Mutations in a nanobody directed at a DUF4926 domain-containing protein

A tyrosine on a strand near the N-terminus was the most distinctive residue of the site on this target, a DUF4926 domain-containing protein from Mycobacteriales. Around it lay aliphatic and acidic residues in neighboring strands and loops. The binder was a 119-residue nanobody, numbered here sequentially along its chain rather than by an antibody scheme. Every structure described, and every gain, loss or absence of change, was estimated by computation and not measured.

Target sequence: MSEQEAMFREYEVVVLARDLPAEGLTAGCIGTIVYVYGDDHTYEVEFIDADGTTIAVATVAADDIRPAIRGREPGR

Starting nanobody sequence: QVQLVESGGGLVQAGGSLRLSCAASGSTSNAFIMGWYRQAPGKQRELVAAILASGHTNYADSVKGRFTISRDNAKNTVYLQMNSLKPGDTAVYYCNLIAALSGGYAEYWGQGTQVTVSS

In the starting model, CDR2 of the binder surrounded the target's Tyr11 and hydrogen bonded to its Glu46. Binder Phe32, in CDR1, rested on target Val13, Ile30, Ile48 and Gly52. Binder Tyr105, in CDR3, lay along target residues 68 to 70 and paired its backbone with that loop. All mutations below were in the binder, and each mutant was made from and compared with the best design so far.

The H56R+N58G mutant was predicted to bind about as well as the starting design. In CDR2, His56 and Asn58 had both packed against and hydrogen bonded to target Tyr11. Arg56 gave up those contacts, stayed on target Val34 and formed a salt bridge with target Glu46. Gly58 only grazed Tyr11, which gained binder Leu47 as a neighbor but lost its bond to the binder's Thr57 backbone. The new contacts may have offset the lost ones, and the starting design was retained.

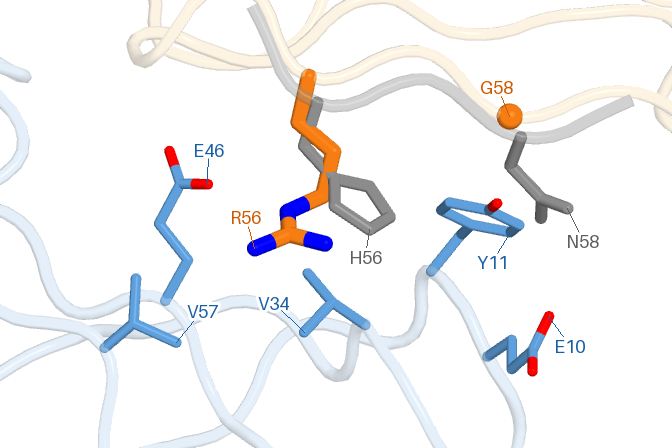
H56R+N58G near target Tyr11, Val34 and Glu46, with old side chains in gray, new ones in orange and target residues in blue. In every panel, a dashed line is a polar contact in that particular model; the discussion ignores those that don't recur across predictions.

The likely effect of F32V+S54Y+Y105S was much weaker binding. The complex could not be modelled reliably, so the new contacts were unknown. The mutant removed the aromatic rings at 32 and 105 and put a bulky one in place of CDR2 Ser54, which had bonded to target Glu46. Any of these could have been responsible.

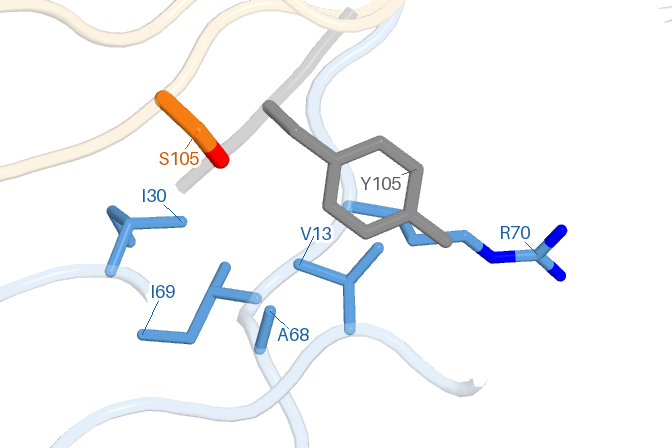
Y105S with target Val13, Ile30, Ala68, Ile69 and Arg70.

F32M+L52Y lowered the predicted affinity. Met32 kept most of the phenylalanine's hydrophobic partners, exchanging target Gly52 for Thr32. In CDR2, Leu52 had sat among target Tyr11, Thr32 and Glu46; the larger tyrosine also reached target Val34 and bonded to the backbone of target Ile33. Binder His56, however, lost its hydrogen bonds to Tyr11, suggesting that the wider reach came at a neighbor's expense.

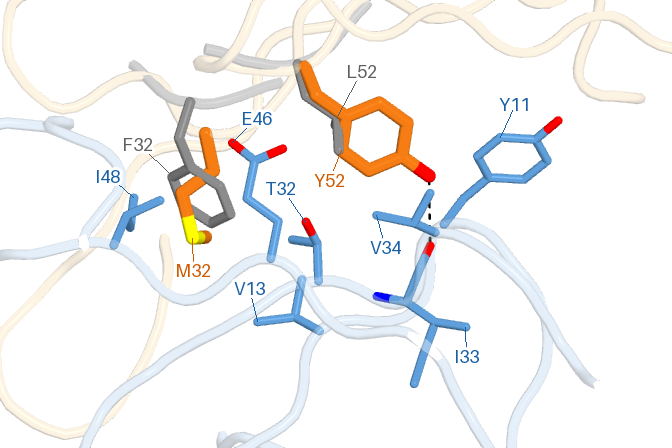
L52Y+F32M with target Tyr11, Val13, Thr32, Ile33, Val34, Glu46 and Ile48.

The computed verdict on I33T+L101F was a loss. In CDR1, the smaller Thr33 hardly reached target Thr32, against which isoleucine had packed. In CDR3, Leu101 had touched target Gly71 and Pro74, whereas Phe101 found no stable partner. Binder His56 also lost a hydrogen bond to Tyr11, so the mutant appeared to give up contacts without replacing them.

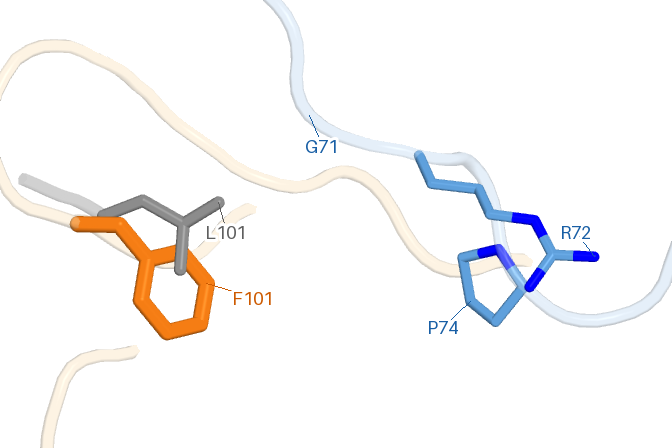
L101F with target Gly71, Arg72 and Pro74.

In the model, A31S+A53S+H56N looked like a worse binder than the best design so far. Ser31 in CDR1 remained peripheral, and Ser53 in CDR2 added a hydrogen bond to the backbone of target Gly52. Asn56 preserved the histidine's hydrogen bonds to target Tyr11 but no longer packed against it. That lost packing may have mattered, although the contacts gave no firm explanation.

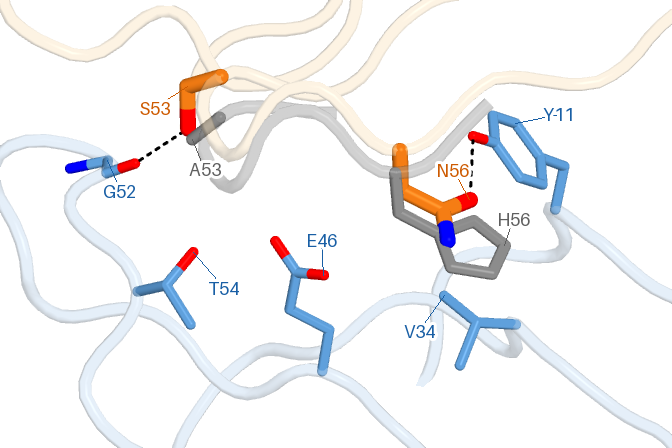
H56N+A53S with target Tyr11, Val34, Glu46, Gly52 and Thr54.

N58G+A100V was evaluated as favorable for predicted binding. In CDR3, Ala100 had only skimmed target residues 48 to 50, while valine packed against target Ile48 and Ala50. Gly58 again left Tyr11 in contact with binder Leu47, and the backbone bonds from binder residues 56 and 57 were lost. Better filling of a hydrophobic patch by valine was a plausible cause, though it was not tested alone. Both mutations were carried forward in the new best design so far.

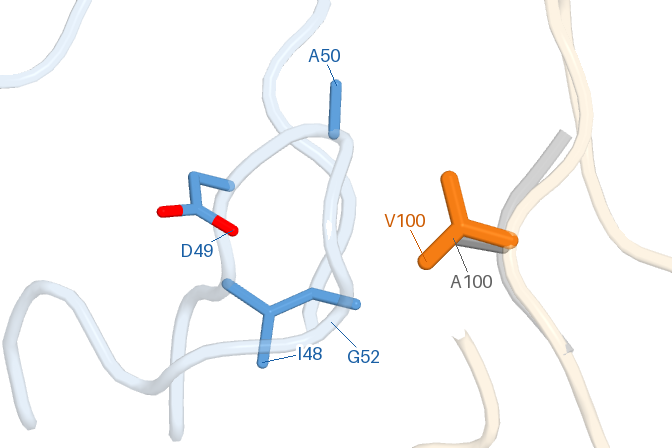
A100V with target Ile48, Asp49, Ala50 and Gly52.

For the F32Q+I33L mutant, the modelled interface bound far worse. Gln32 hydrogen bonded to target Thr32 and the Glu46 backbone but left Val13 and Ile30, which phenylalanine had covered. Leu33 packed on target Tyr11 instead of Thr32. Polar bonds were probably poor compensation for uncovering hydrophobic surface.

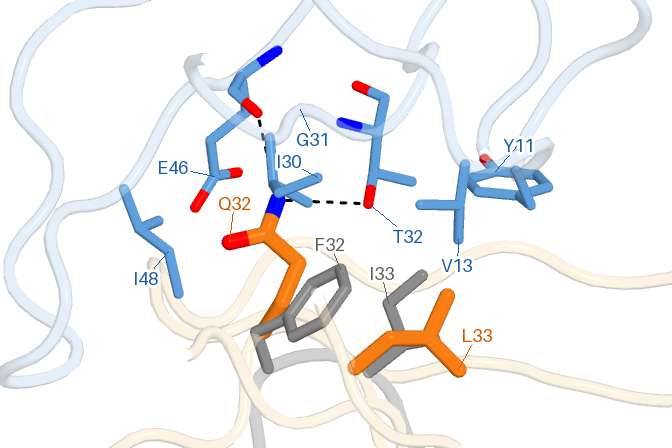
F32Q+I33L with target Tyr11, Val13, Ile30, Thr32, Glu46 and Ile48.

G104I+Y105V was expected to weaken binding greatly. In CDR3, Ile104 reached target Gly71, but Val105 made only glancing contacts and lost the tyrosine's backbone pairing with target Ile69 and Gly71. Binder Ser54 also lost backbone bonds to the target. The cost could not be divided between shortening residue 105 and replacing the flexible glycine beside it.

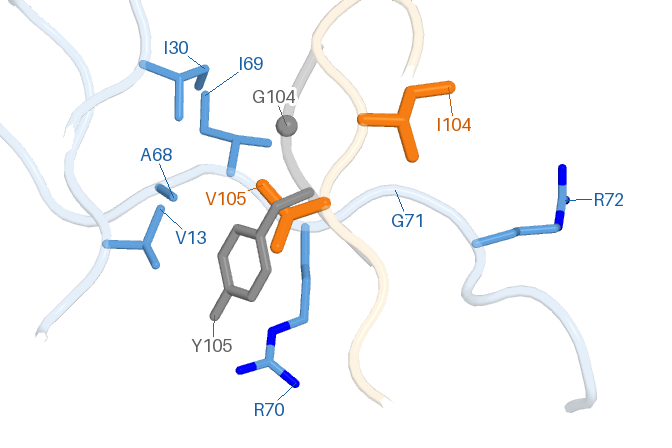
Y105V+G104I with target Val13, Ile30 and residues 68 to 72.

H56Y+Y105D sharply reduced the computed affinity. Tyr56 added packing on target Tyr11 and a bond to the Val34 backbone. Asp105 formed a salt bridge with target Arg70 but gave up the backbone pairing and the contacts with Val13, Ala68 and Ile69. A charge seemed ill suited to that largely nonpolar surface, even with a partner nearby.

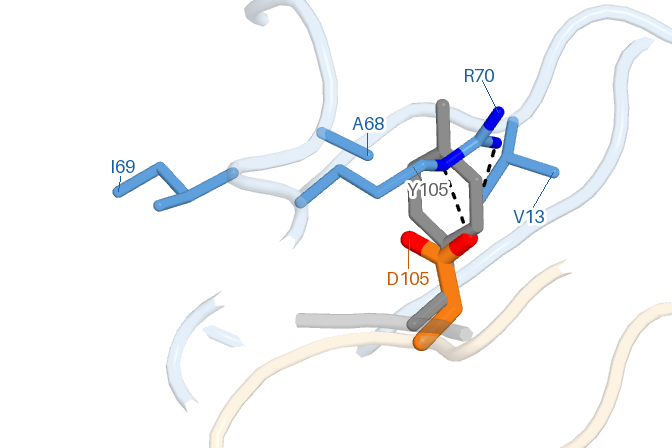
Y105D with target Val13, Ala68, Ile69 and Arg70.

The prediction for G58L+Y105D was a large loss. No dependable binding arrangement emerged. Aspartate again replaced the CDR3 tyrosine, while leucine added bulk where glycine had lain close to target Tyr11. The shared Y105D cast suspicion on the aspartate without clearing the leucine.

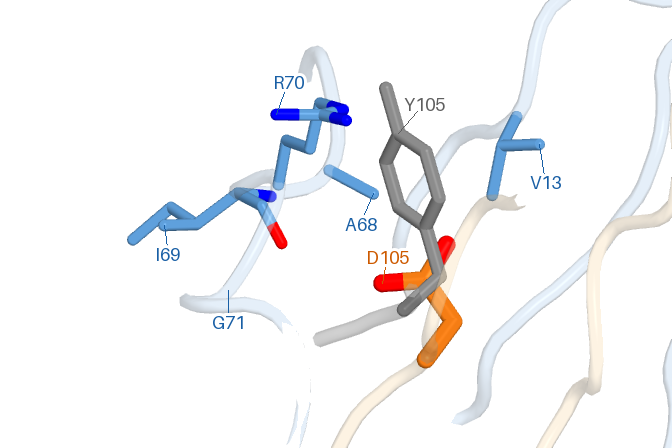
Y105D, laid onto the earlier design's pose, with target Val13, Ala68, Ile69, Arg70 and Gly71.

A53K+H56R+Y105V looked like a better binder in the model than the best design so far. Where Ala53 had made little contact, lysine bonded to the backbone of target Asp51. Arg56 added its salt bridge with Glu46, and binder Thr57 regained its backbone bond to Tyr11, although Ser54 lost its backbone bonds. Val105 left the tyrosine's contacts and settled on target Ile30. Positive side chains plausibly suited this acidic region, but H56R had been part of a neutral mutant and Y105V part of a large loss, so the gain could be assigned only to the combination. All three were kept.

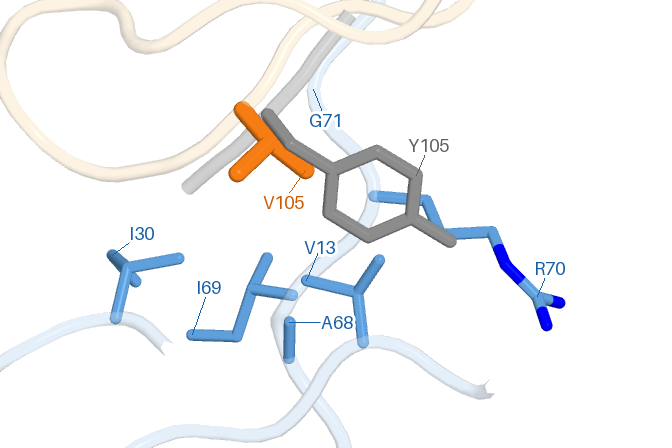
Y105V with target Val13, Ile30, Ala68, Ile69, Arg70 and Gly71.

S54G+V105T was judged strongly unfavorable for predicted binding. Gly54 lacked the hydroxyl that had bonded to target Glu46 and made no lasting contact. Thr105 still packed on target Ile30, though with a more polar side chain. The lost hydrogen bond was the more visible explanation.

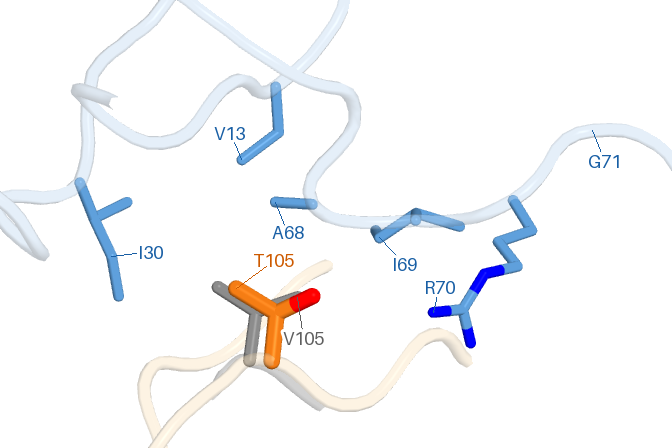
V105T with target Val13, Ile30, Ala68, Ile69, Arg70 and Gly71.

With A50L+L52Q+V105Y, the interface was predicted to bind far worse. Tyr105 recovered its original packing and backbone pairing, and binder Leu50 touched target Tyr11 as alanine had. Gln52 bonded to target Thr32 but lost the leucine's packing on Tyr11 and Glu46, and the bond from binder Thr57 to Tyr11 disappeared. Disturbance of CDR2 may have outweighed whatever the tyrosine restored.

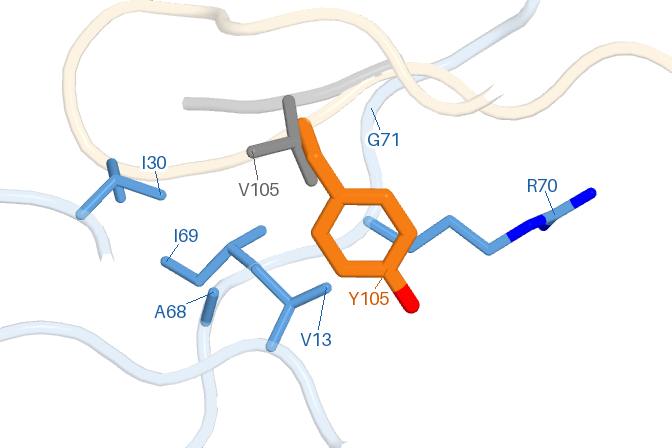
V105Y with target Val13, Ile30, Ala68, Ile69, Arg70 and Gly71.

The likely effect of N30D+R56T+G58Q was much weaker binding. The model gave no trustworthy placement of the nanobody. Thr56 could not supply the salt bridge to target Glu46, Asp30 brought a negative charge to a CDR1 position near target Asp51, and Gln58 added bulk near Tyr11. Each was a possible cause.

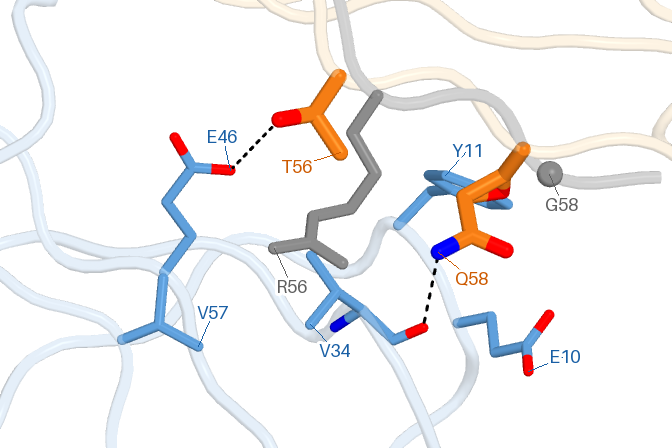
R56T+G58Q with target Glu10, Tyr11, Val34, Glu46 and Val57.

S54A+T57F+V105T lowered the predicted affinity substantially. Ala54 could not provide the serine's hydrogen bond to target Glu46. Phe57 kept the backbone bond to Tyr11 but gained nothing from its ring, and Thr105 remained on Ile30. This result echoed S54G+V105T, but because both mutants contained Thr105, the missing serine and the missing valine could not be told apart.

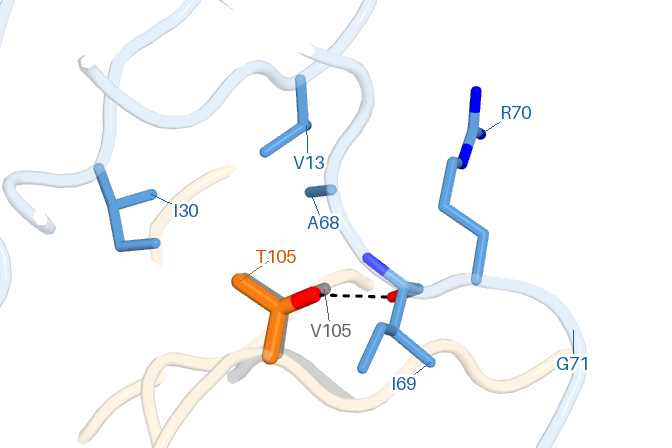
V105T with target Val13, Ile30, Ala68, Ile69, Arg70 and Gly71.

The computed verdict on F32I+I98L was a large loss. Ile32 held target Val13 and Ile48 but did not reach Ile30 or Gly52. Leu98 in CDR3 touched Val13 as isoleucine had, while binder Val100 lost its packing on target Ile48 and Ala50. Both mutations preserved hydrophobicity, suggesting that this patch was also sensitive to shape.

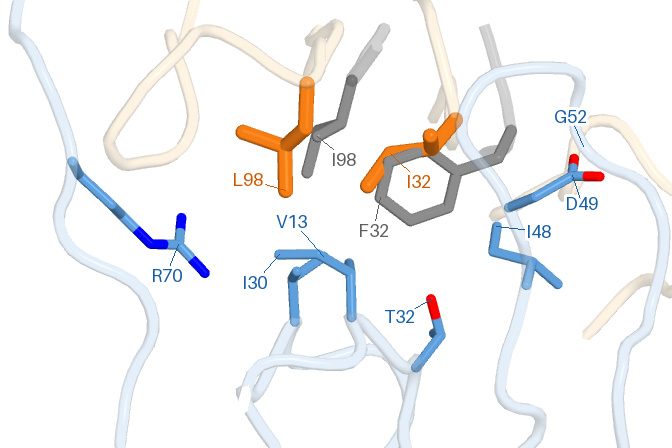
F32I+I98L with target Val13, Ile30, Thr32, Ile48 and Gly52.

The modelled I33R+S102T mutant looked like a better binder than the best design so far. Ile33 had been packing on target Tyr11; arginine bonded to that residue's backbone and lay against Val13. Residue 102 in CDR3 had no steady contact as either serine or threonine. In the binder's framework, Arg45 gained packing on target Pro74, and Trp109 on Arg72 and Glu73. Arginine, with a long nonpolar stem and a hydrogen-bonding tip, was the likelier contributor, though it was not isolated. Both mutations were carried forward.

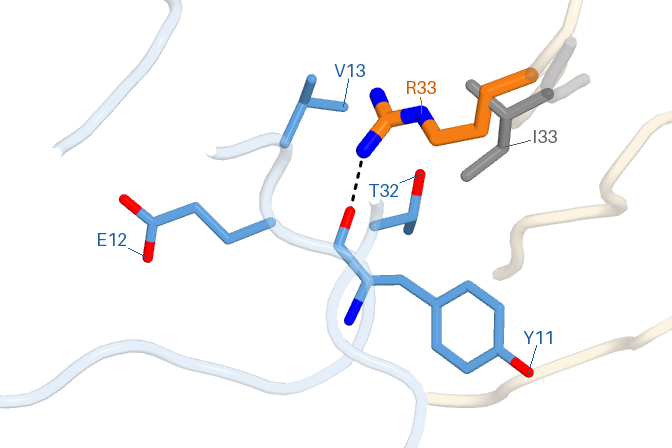
I33R with target Tyr11, Glu12, Val13 and Thr32.

F32Y+L52I+E107L was assessed as strongly unfavorable for computed binding. Tyr32 bonded to target Thr32 but left Val13, Ile30 and Gly52, perhaps drawn aside by its hydroxyl. Ile52 lost contact with target Glu46, and Leu107 in CDR3 kept target Ile69 but lost Arg72. Binder Val100 also came away from Ile48, so packing was reduced in several places.

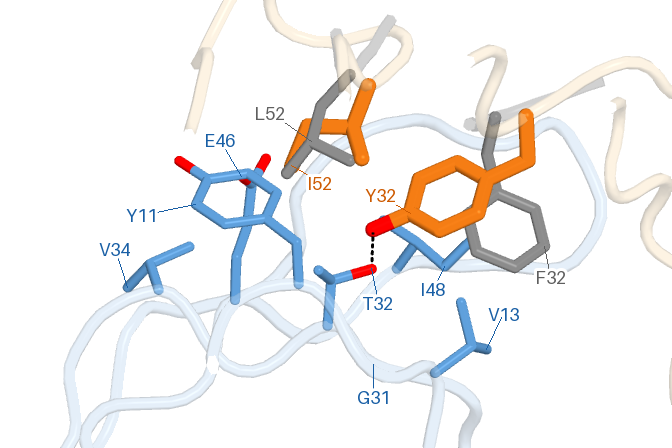
F32Y+L52I with target Tyr11, Val13, Thr32, Val34, Glu46 and Ile48.

For the L52M+T57K mutant, the predicted interface bound worse. Met52 kept the leucine's partners, and Lys57 kept the backbone bond to target Tyr11. In the binder's framework, Tyr94 lost contact with target Pro74, and Trp109 with Arg72 and Glu73. The local contacts did not explain these more distant changes, and the mutant was not kept.

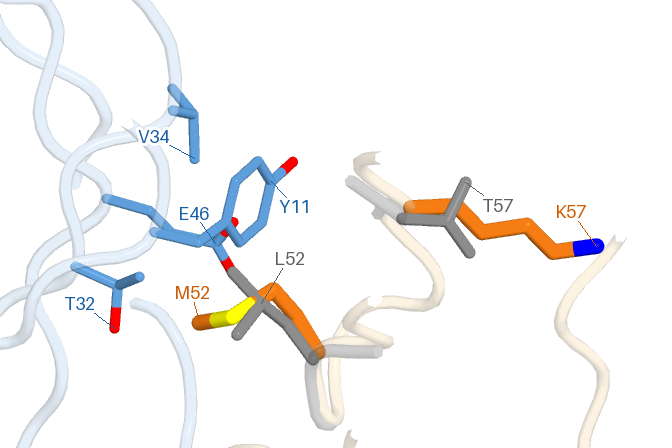
L52M+T57K with target Tyr11, Thr32, Val34 and Glu46.

The best design overall carried I33R+A53K+H56R+N58G+A100V+S102T+Y105V. It was predicted to bind far better than the starting nanobody, and its interface was modelled with confidence.

Final nanobody sequence: QVQLVESGGGLVQAGGSLRLSCAASGSTSNAFRMGWYRQAPGKQRELVAAILKSGRTGYADSVKGRFTISRDNAKNTVYLQMNSLKPGDTAVYYCNLIAVLTGGVAEYWGQGTQVTVSS

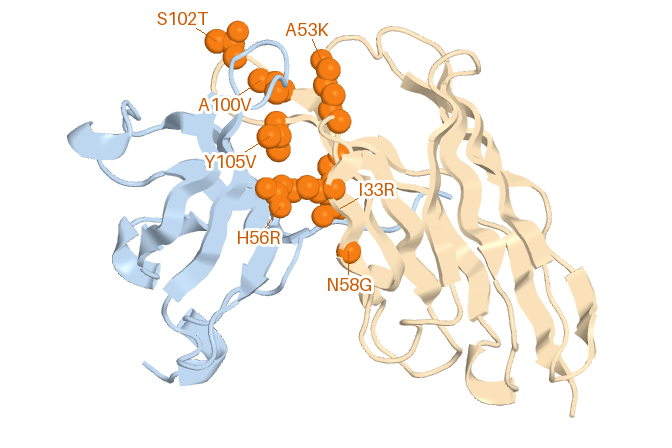
The whole final complex, with the target in pale blue, the binder in pale orange and side chains that differ from the start as orange spheres.

Taken together, the predictions favored a closely fitted hydrophobic center. Binder Phe32 covered target Val13, Ile30, Ile48 and Gly52, flanked by Val100 on target Ile48 and Ala50 and by Val105 on Ile30 and Ile69. Binder Leu52 sat among target Tyr11, Thr32 and Glu46. Around this center they favored hydrogen-bond donors and positive charge: binder Ser54 and Arg56 for Glu46, Lys53 for the Asp51 backbone and Arg33 for the Tyr11 backbone. Binder Thr57 also bonded to Tyr11, while framework Arg45, Tyr94 and Trp109 met the target's loop around Pro74.

The predictions argued against replacing Phe32, Leu52 or Ser54, even conservatively, since every mutant that did so fared worse. They also disfavored polar or acidic residues at 105, where valine or tyrosine could serve depending on context, and bulky residues at 58 once it was glycine. Because mutations were always tested in groups, these preferences remained inferences. Across the mutants, a new hydrogen bond or salt bridge tended to accompany better predicted binding only when Phe32 and Leu52 were left in place and residue 105 stayed hydrophobic.